Mutating a minibinder against a Ralstonia LprI-like protein

The target was a lysozyme inhibitor LprI-like N-terminal domain-containing protein from Ralstonia solanacearum, possibly just one domain of it. The site was a largely helical surface mixing hydrophobic and charged side chains, and the 88-residue minibinder faced it mainly with two helices.

Target sequence: MKICASYHWEKEDIRLNRLYARSMEKAKEMGFETLLVQAQRAWLTYRDAVCLYEGQIGTGGGAYEGLYMLSCMETLTKERADHLAADLRE

Starting binder: HVTEEEKEELREILDEKFELAPKIGPDIYFNSLRMRAMILLMYLKEQNPELYEEYSKRLNELVEKFEKGELEYEEIYDYVAELIDALQ

Folding the sequences together gives this model.
């Protein structure tokens, strides 16, 4: 498996980090920092659990489990980043 | 094989995550680097199972320190940087 297969997830991850930094700034200004932290922790737990699971069932534990996991990671990370972006544009 | 160009791309992203760390906080920062590490370990396992075991053990130790609130931002950064360099 080539490392470039993880590139798509990596782009969404750094995009999410940038958006979360902006979201945290807004949450601190509004006094709701704790709610955002709790939401993001819950989302991380969910994403990681689901994508590990999907990597296993997609291959039966075989050599390509990483590709299914990475596809799941990219998809869910993009969705979360899009959600934060939408919240910031309100 | 991981090319030097690919390694440099990973290092640039790692550096940006480190710069963002104070703004995103320890949980998001650690999770981002931990997940990158787990992906790199998948590659390392195929190339060098013995070295994989060493780095995997070290990652577990970092997770334990993080859970105790004792992990500094630099510790996981340095670990990931080493892991990038170790790939063939």
């Amino acid at each position: 498996m080539k490392i470039c297969a993880s590139y798509h997830w990596e782009k969404e991850d750094i995009r999410l980090n940038r958006l979360y930094a902006r979201s945290m700034e807004k949450a601190k200004e509004m006094g709701f920092e704790t709610l955002l932290v709790q939401a993001q922790r819950a989302w991380l737990t969910y994403r990681d659990a689901v994508c590990l699971y999907e990597g296993q069932i997609g291959t039966g534990g075989g050599a390509y489990e990483g590709l299914y996991m990475l596809s799941c990671m990219e998809t869910l990370t993009k969705e979360r980043a899009d959600h934060l972006a939408a919240d910031l544009r309100e | 094989h991981v090319t030097e160009e690919e390694k440099e791309e990973l290092r640039e992203i790692l550096d940006e995550k480190f710069e963002l760390a104070p703004k995103i906080g320890p949980d998001i920062y650690f999770n981002s680097l931990r997940m990158r590490a787990m992906i790199l370990l998948m590659y390392l396992k195929e190339q060098n199972p013995e070295l994989y075991e060493e780095y995997s053990k070290r990652l577990n130790e970092l997770v334990e320190k993080f859970e105790k609130g004792e992990l500094e931002y630099e510790e996981i950064y340095d670990y990931v940087a080493e892991l990038i360099d170790a790939l063939q």

All structures and outcomes here were computed, not measured. Each design was made from the current lead, initially the starting binder, and compared with it.

The first design changed binder leucine 20 to isoleucine and isoleucine 24 to arginine. Leu20 had rested on target Asn17 and Arg18, and Ile24 on target Asn17, Tyr20 and Ala21. The predicted effect was strongly negative. The binder could not be placed reliably, so the new contacts were unknown and neither mutation could be singled out.

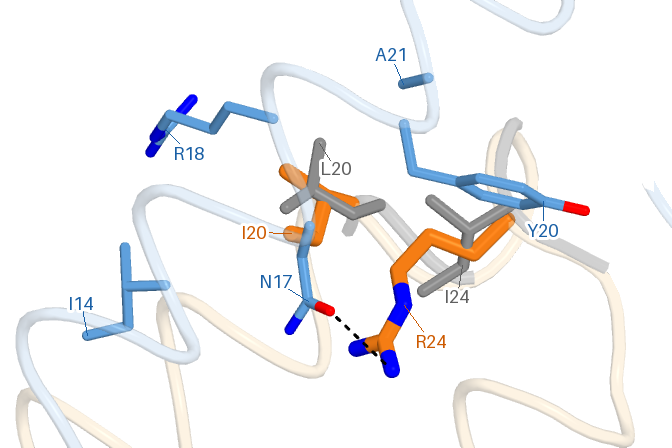
Binder leucine 20 to isoleucine and isoleucine 24 to arginine near target Asn17, Arg18, Tyr20 and Ala21, with old side chains gray, new ones orange and target residues blue. In every panel, a dashed line is a polar contact in that particular model; the text goes by what most predictions agree on, which may be fewer bonds.

Next came binder tyrosine 43 to isoleucine. The tyrosine had covered target Met1, Lys2 and Ile3, hydrogen bonding to the backbone of the latter two. This design was a better predicted binder and became the current lead. Ile43 touched only target Ile3, but binder Glu46 gained a hydrogen bond to the target's Met1 backbone, and binder Lys17 reached target Ile14. A smaller side chain may have let the target's N-terminus settle more comfortably.

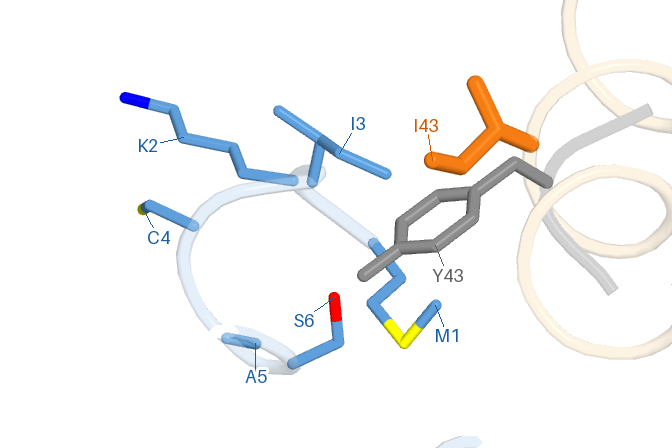
Binder tyrosine 43 to isoleucine beside target Met1, Lys2 and Ile3.

Binder asparagine 31 to threonine replaced a residue that lay against target Leu44 and hydrogen bonded to target Arg47 and Asp48. The result was expected to be a weaker binder. Threonine kept the Leu44 contact but neither bond, probably because its hydroxyl could not match an amide's reach and ability to serve both partners.

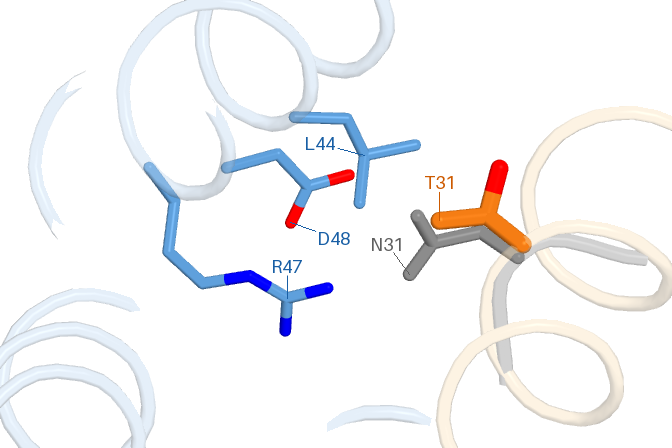
Binder asparagine 31 to threonine with target Leu44, Arg47 and Asp48.

Binder leucine 20 to alanine shortened a side chain that sat on target Asn17 in the current lead. The design was a much poorer predicted binder. Alanine made no consistent target contact, and binder Glu16 lost both its packing on target Ile14 and its salt bridge to target Arg18. Leucine seemed to support its neighbour's contacts as well as its own.

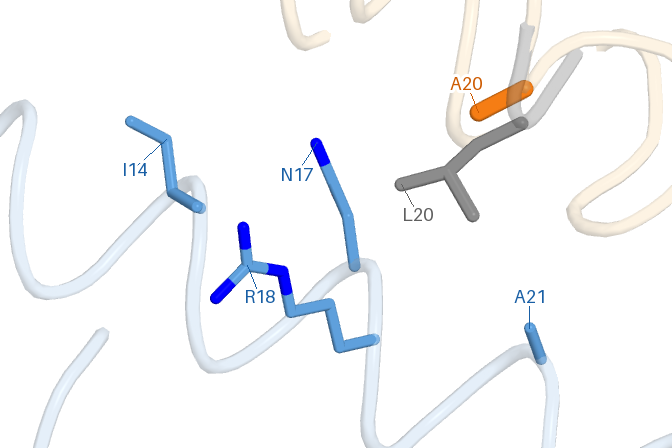
Binder leucine 20 to alanine near target Ile14, Asn17, Arg18 and Ala21.

Binder leucine 10, which touched target Ile3, was then changed to isoleucine. The predicted effect was positive, making this the current lead, with isoleucine at both 10 and 43. Ile10 still met target Ile3, while binder Ile13 picked up target Ile14. The different branching may have adjusted how the first helix sat.

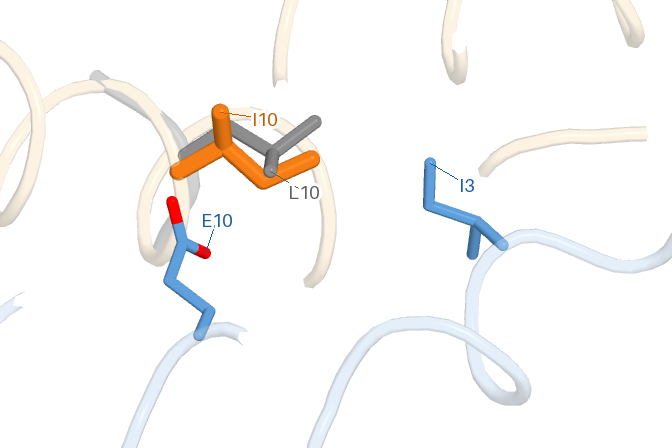
Binder leucine 10 to isoleucine with target Ile3 and Glu10.

Another design combined binder glutamate 16 to glutamine with isoleucine 24 to leucine. Glu16 had touched target Ile14 and paired with Arg18, while Ile24 had spanned target Asn17, Tyr20 and Ala21. It was expected to be a far weaker binder. Gln16 offered only a hydrogen bond to Arg18, and Leu24 reached only Asn17. The lost charge pairing, the reduced packing or both could have been responsible.

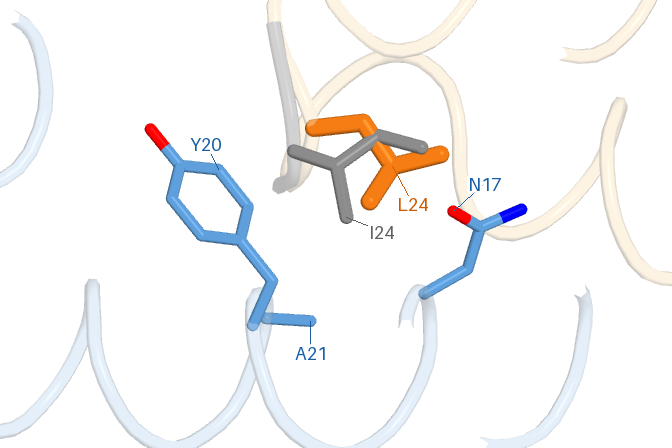
Binder isoleucine 24 to leucine, one of the paired mutations, with target Asn17, Tyr20 and Ala21.

Binder isoleucine 43 to tyrosine put the original residue back in place of one that touched target Ile3. The predicted effect was large and negative. Tyrosine recovered its contacts with target Met1, Lys2 and Ile3, backbone hydrogen bonds included, while binder Glu46 lost its bond to Met1. The compact residue had now been favored in two backgrounds, suggesting that fit mattered more than how much the ring touched.

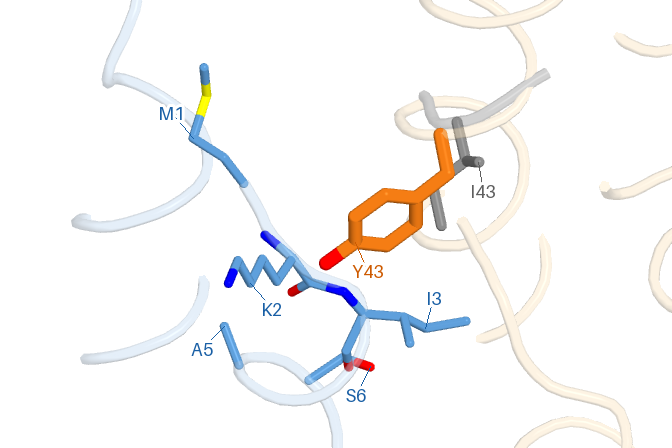
Binder isoleucine 43 to tyrosine beside target Met1, Lys2 and Ile3.

With binder asparagine 31 to phenylalanine, a ring replaced the amide that met target Leu44, Arg47 and Asp48. This gave a poorer predicted binder. Phe31 retained only Leu44, and a new salt bridge from binder Arg34 to target Asp48 evidently did not compensate. As with threonine, the hydrogen bonds at 31 disappeared, along with one from binder Ser32 to target Asn17, which pointed to a need for asparagine's polar geometry.

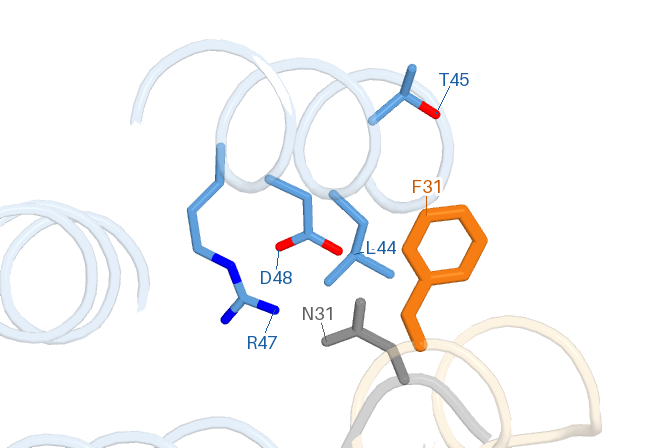
Binder asparagine 31 to phenylalanine with target Leu44, Arg47 and Asp48.

Binder lysine 17 to tyrosine altered a residue that formed salt bridges with target Glu10 and Asp13 and lay against Ile14. The design was expected to be a weaker binder. Tyrosine hydrogen bonded to Asp13 and packed against target Asp13, Ile14 and Asn17, but the salt bridges were gone. A neutral ring was probably a poor trade for a positive charge beside acidic residues.

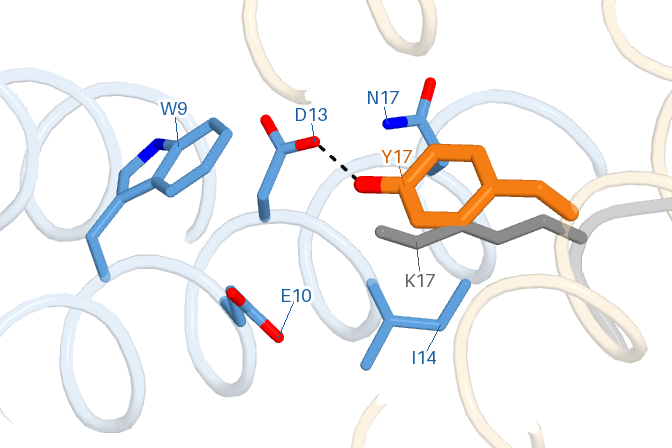
Binder lysine 17 to tyrosine among target Glu10, Asp13, Ile14 and Asn17.

Binder arginine 36 to tyrosine was tried together with isoleucine 43 to valine. Arg36 had hydrogen bonded to target Ser6, leaned on Trp9 and formed a salt bridge with Glu10, while Ile43 had touched target Ile3. The pair made a much poorer predicted binder. Tyr36 merely packed against Glu10, Val43 kept Ile3, and binder Ser32 lost its bond to target Asn17. A rigid ring may have fitted badly at 36, though the smaller valine could also have contributed.

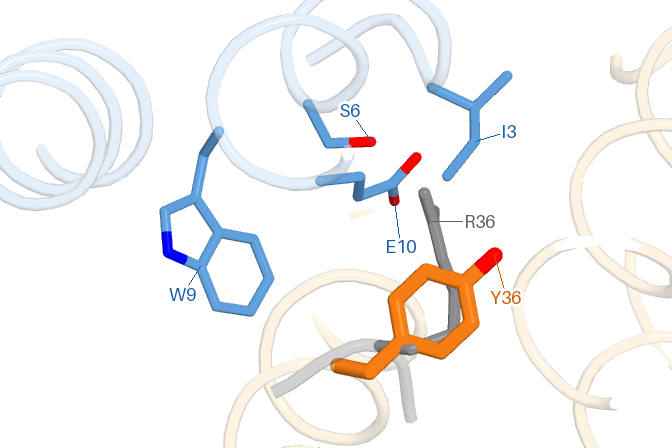
Binder arginine 36 to tyrosine, one of the paired mutations, near target Ser6, Trp9 and Glu10.

Binder leucine 20 to tyrosine enlarged the side chain resting on target Asn17 and Arg18. The predicted effect was strongly negative. Tyrosine kept both and added target Ala21, but binder Glu16 and Lys17 came off target Ile14, and binder Ser32 lost its bond to target Asn17. Since alanine had also fared badly, the position appeared to need a particular shape.

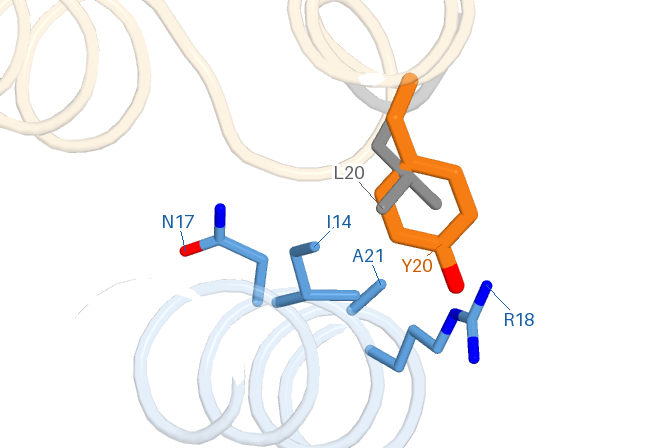
Binder leucine 20 to tyrosine with target Ile14, Asn17, Arg18 and Ala21.

In the binder's opening loop, valine 2 to leucine lengthened a residue touching target Ile3. A poorer predicted binder resulted. Leu2 held that contact, but binder Glu6 and Ile10 both lost theirs with Ile3, so the longer side chain may have crowded them out.

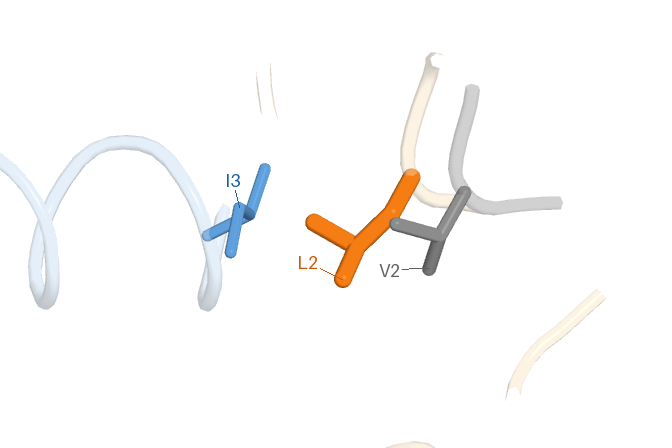
Binder valine 2 to leucine next to target Ile3.

Binder leucine 20 to methionine swapped the branched side chain on target Asn17 and Arg18 for a flexible one of similar size. This design was expected to be a much weaker binder. Methionine touched the same residues, yet binder Glu16 and Lys17 lost target Ile14, and binder Lys23 lost target Ala21. Alanine, tyrosine and methionine had all separated Glu16 from Ile14, suggesting that leucine's shape helped seat this stretch of helix.

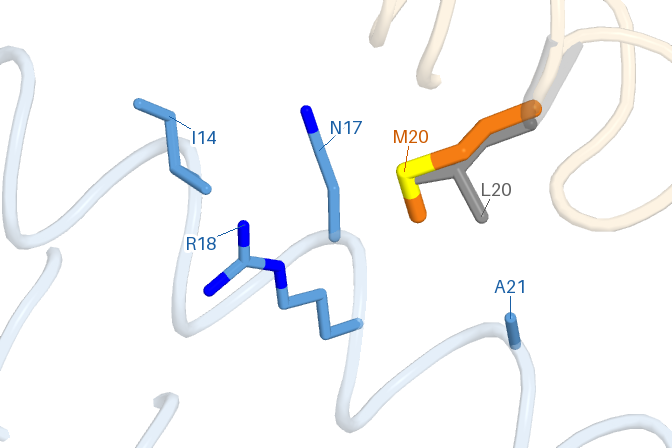
Binder leucine 20 to methionine with target Ile14, Asn17, Arg18 and Ala21.

Binder isoleucine 10 to leucine, a reversion, was paired with arginine 36 to methionine. Ile10 had touched target Ile3, and Arg36 had engaged target Ser6, Trp9 and Glu10. The combination was expected to be a stronger binder and became the current lead. Met36 simply packed against Glu10, with no salt bridge. Leu10 met target Ile3 and Tyr7, and binder Glu6, Glu9 and Ile13 also gained contacts with Tyr7. That closer fit around the ring may explain the gain. Leucine had earlier trailed isoleucine at 10, hinting that methionine helped, but methionine was never tested alone.

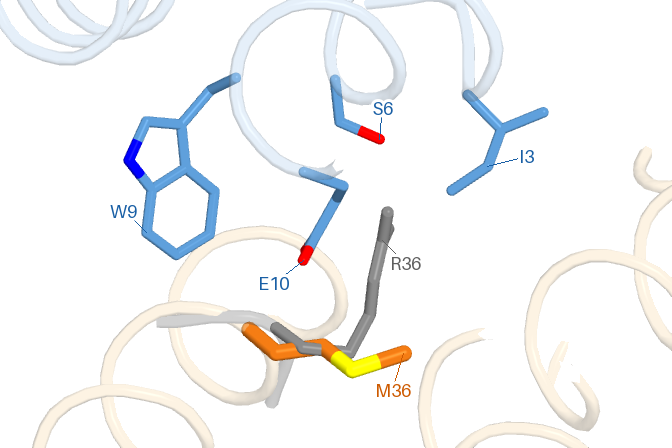
Binder arginine 36 to methionine, one of the paired mutations, near target Ser6, Trp9 and Glu10.

Binder glutamate 46 to methionine replaced the residue hydrogen bonded to the backbone of target Met1. The predicted effect was about neutral, and the current lead stayed. Met46 made no lasting target contact. The bond therefore seemed dispensable, and was unlikely to be the main reason isoleucine had been favored at 43.

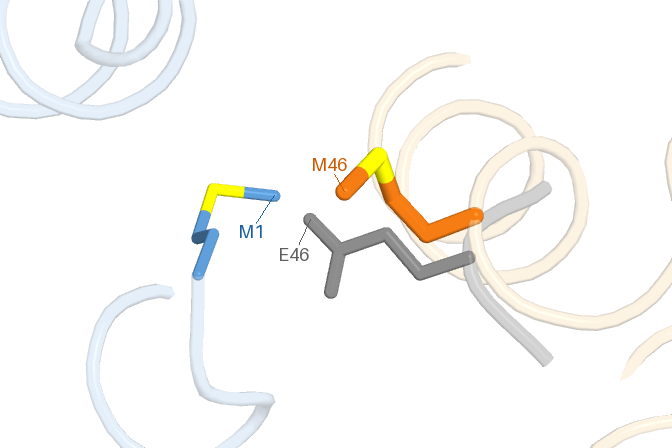
Binder glutamate 46 to methionine near target Met1.

Binder methionine 36 to tryptophan came with leucine 40 to methionine. Met36 had rested on target Glu10, while Leu40 only grazed target Ile3. The outcome was a far poorer predicted binder. Trp36 packed against target Trp9 and Glu10 and hydrogen bonded to Glu10, and Met40 remained marginal. These contacts did not explain the drop. Ring bulk at 36 was a suspect, as with tyrosine, but neither aromatic mutation was isolated.

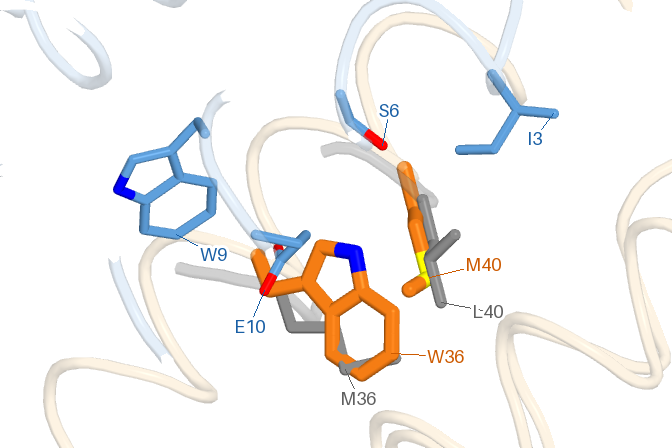
Binder methionine 36 to tryptophan and leucine 40 to methionine near target Ile3, Trp9 and Glu10.

Binder leucine 10 to methionine was combined with isoleucine 24 to tryptophan. Leu10 had touched target Ile3 and Tyr7, and Ile24 target Asn17, Tyr20 and Ala21. The predicted effect was negative. Met10 kept its partners, whereas Trp24 lay on target Ile14 and Asn17, leaving Tyr20 and Ala21. Binder Ile13 also lost target Tyr7 and Ile14. Tryptophan may have been too large for isoleucine's spot, although methionine's share was unknown.

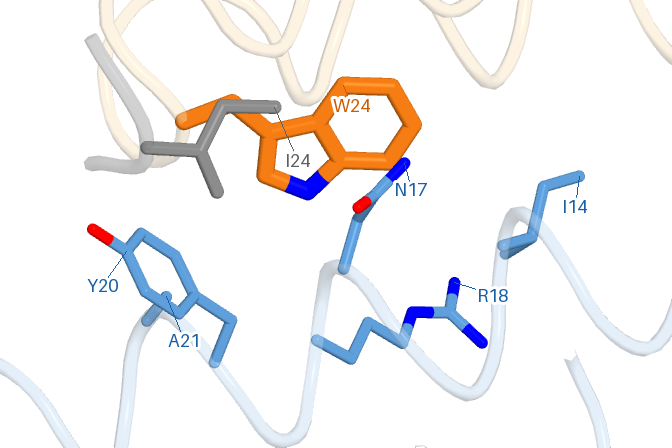
Binder isoleucine 24 to tryptophan, one of the paired mutations, with target Ile14, Asn17, Tyr20 and Ala21.

Binder methionine 35 to leucine changed a residue nestled against target Trp9 and Met73. The design was expected to be a weaker binder. Leucine touched both, and the only contact lost was between binder Ile13 and target Ile14. That left the result largely unexplained, though methionine's flexibility may have given a closer fit.

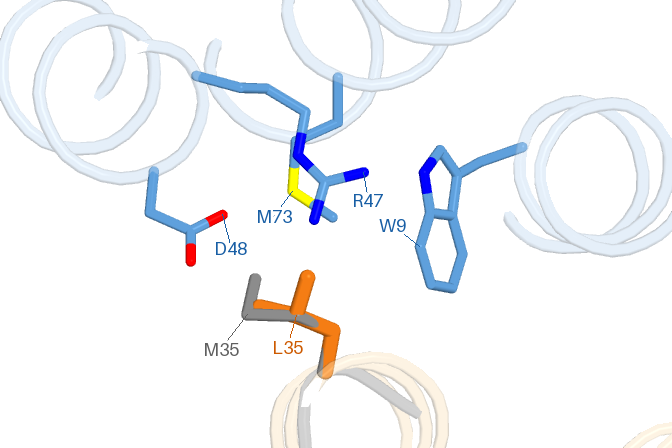
Binder methionine 35 to leucine with target Trp9 and Met73.

The best design overall carried tyrosine 43 to isoleucine and arginine 36 to methionine, with position 10 back at leucine. It was a much better predicted binder than the start, and its interface was modelled with confidence.

Final binder: HVTEEEKEELREILDEKFELAPKIGPDIYFNSLRMMAMILLMILKEQNPELYEEYSKRLNELVEKFEKGELEYEEIYDYVAELIDALQ

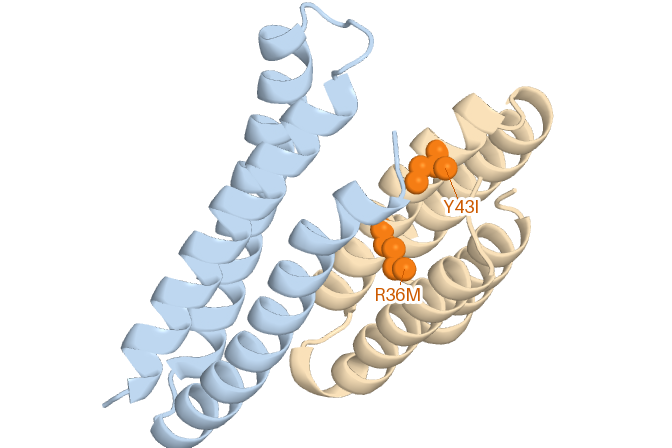
The final complex, with the target pale blue, the binder pale orange and side chains that differ from the start as orange spheres.

On the binder's first helix, the predictions favored leucine at 20 against target Asn17 and Arg18, where smaller, larger and more flexible replacements all did badly. They favored a positive charge at binder 17, facing target Glu10 and Asp13, and a branched aliphatic residue at binder 10, over target Ile3 and Tyr7. Binder Glu16 opposite target Arg18, and binder Ile24 on target Tyr20 and Ala21, looked worth keeping, though both were changed only in pairs.

On the second helix, the predictions favored asparagine at 31 for hydrogen bonds to target Arg47 and Asp48, methionine at 35 against target Trp9 and Met73, and compact isoleucine at 43 by the target's N-terminus. Methionine suited binder 36, beside target Glu10, at least alongside Leu10, while binder 46 tolerated losing its hydrogen bond. The predictions argued against lengthening binder Val2, trading away the polar contacts at 17 and 31, and introducing aromatic rings at the positions tried, even where a ring touched more of the target.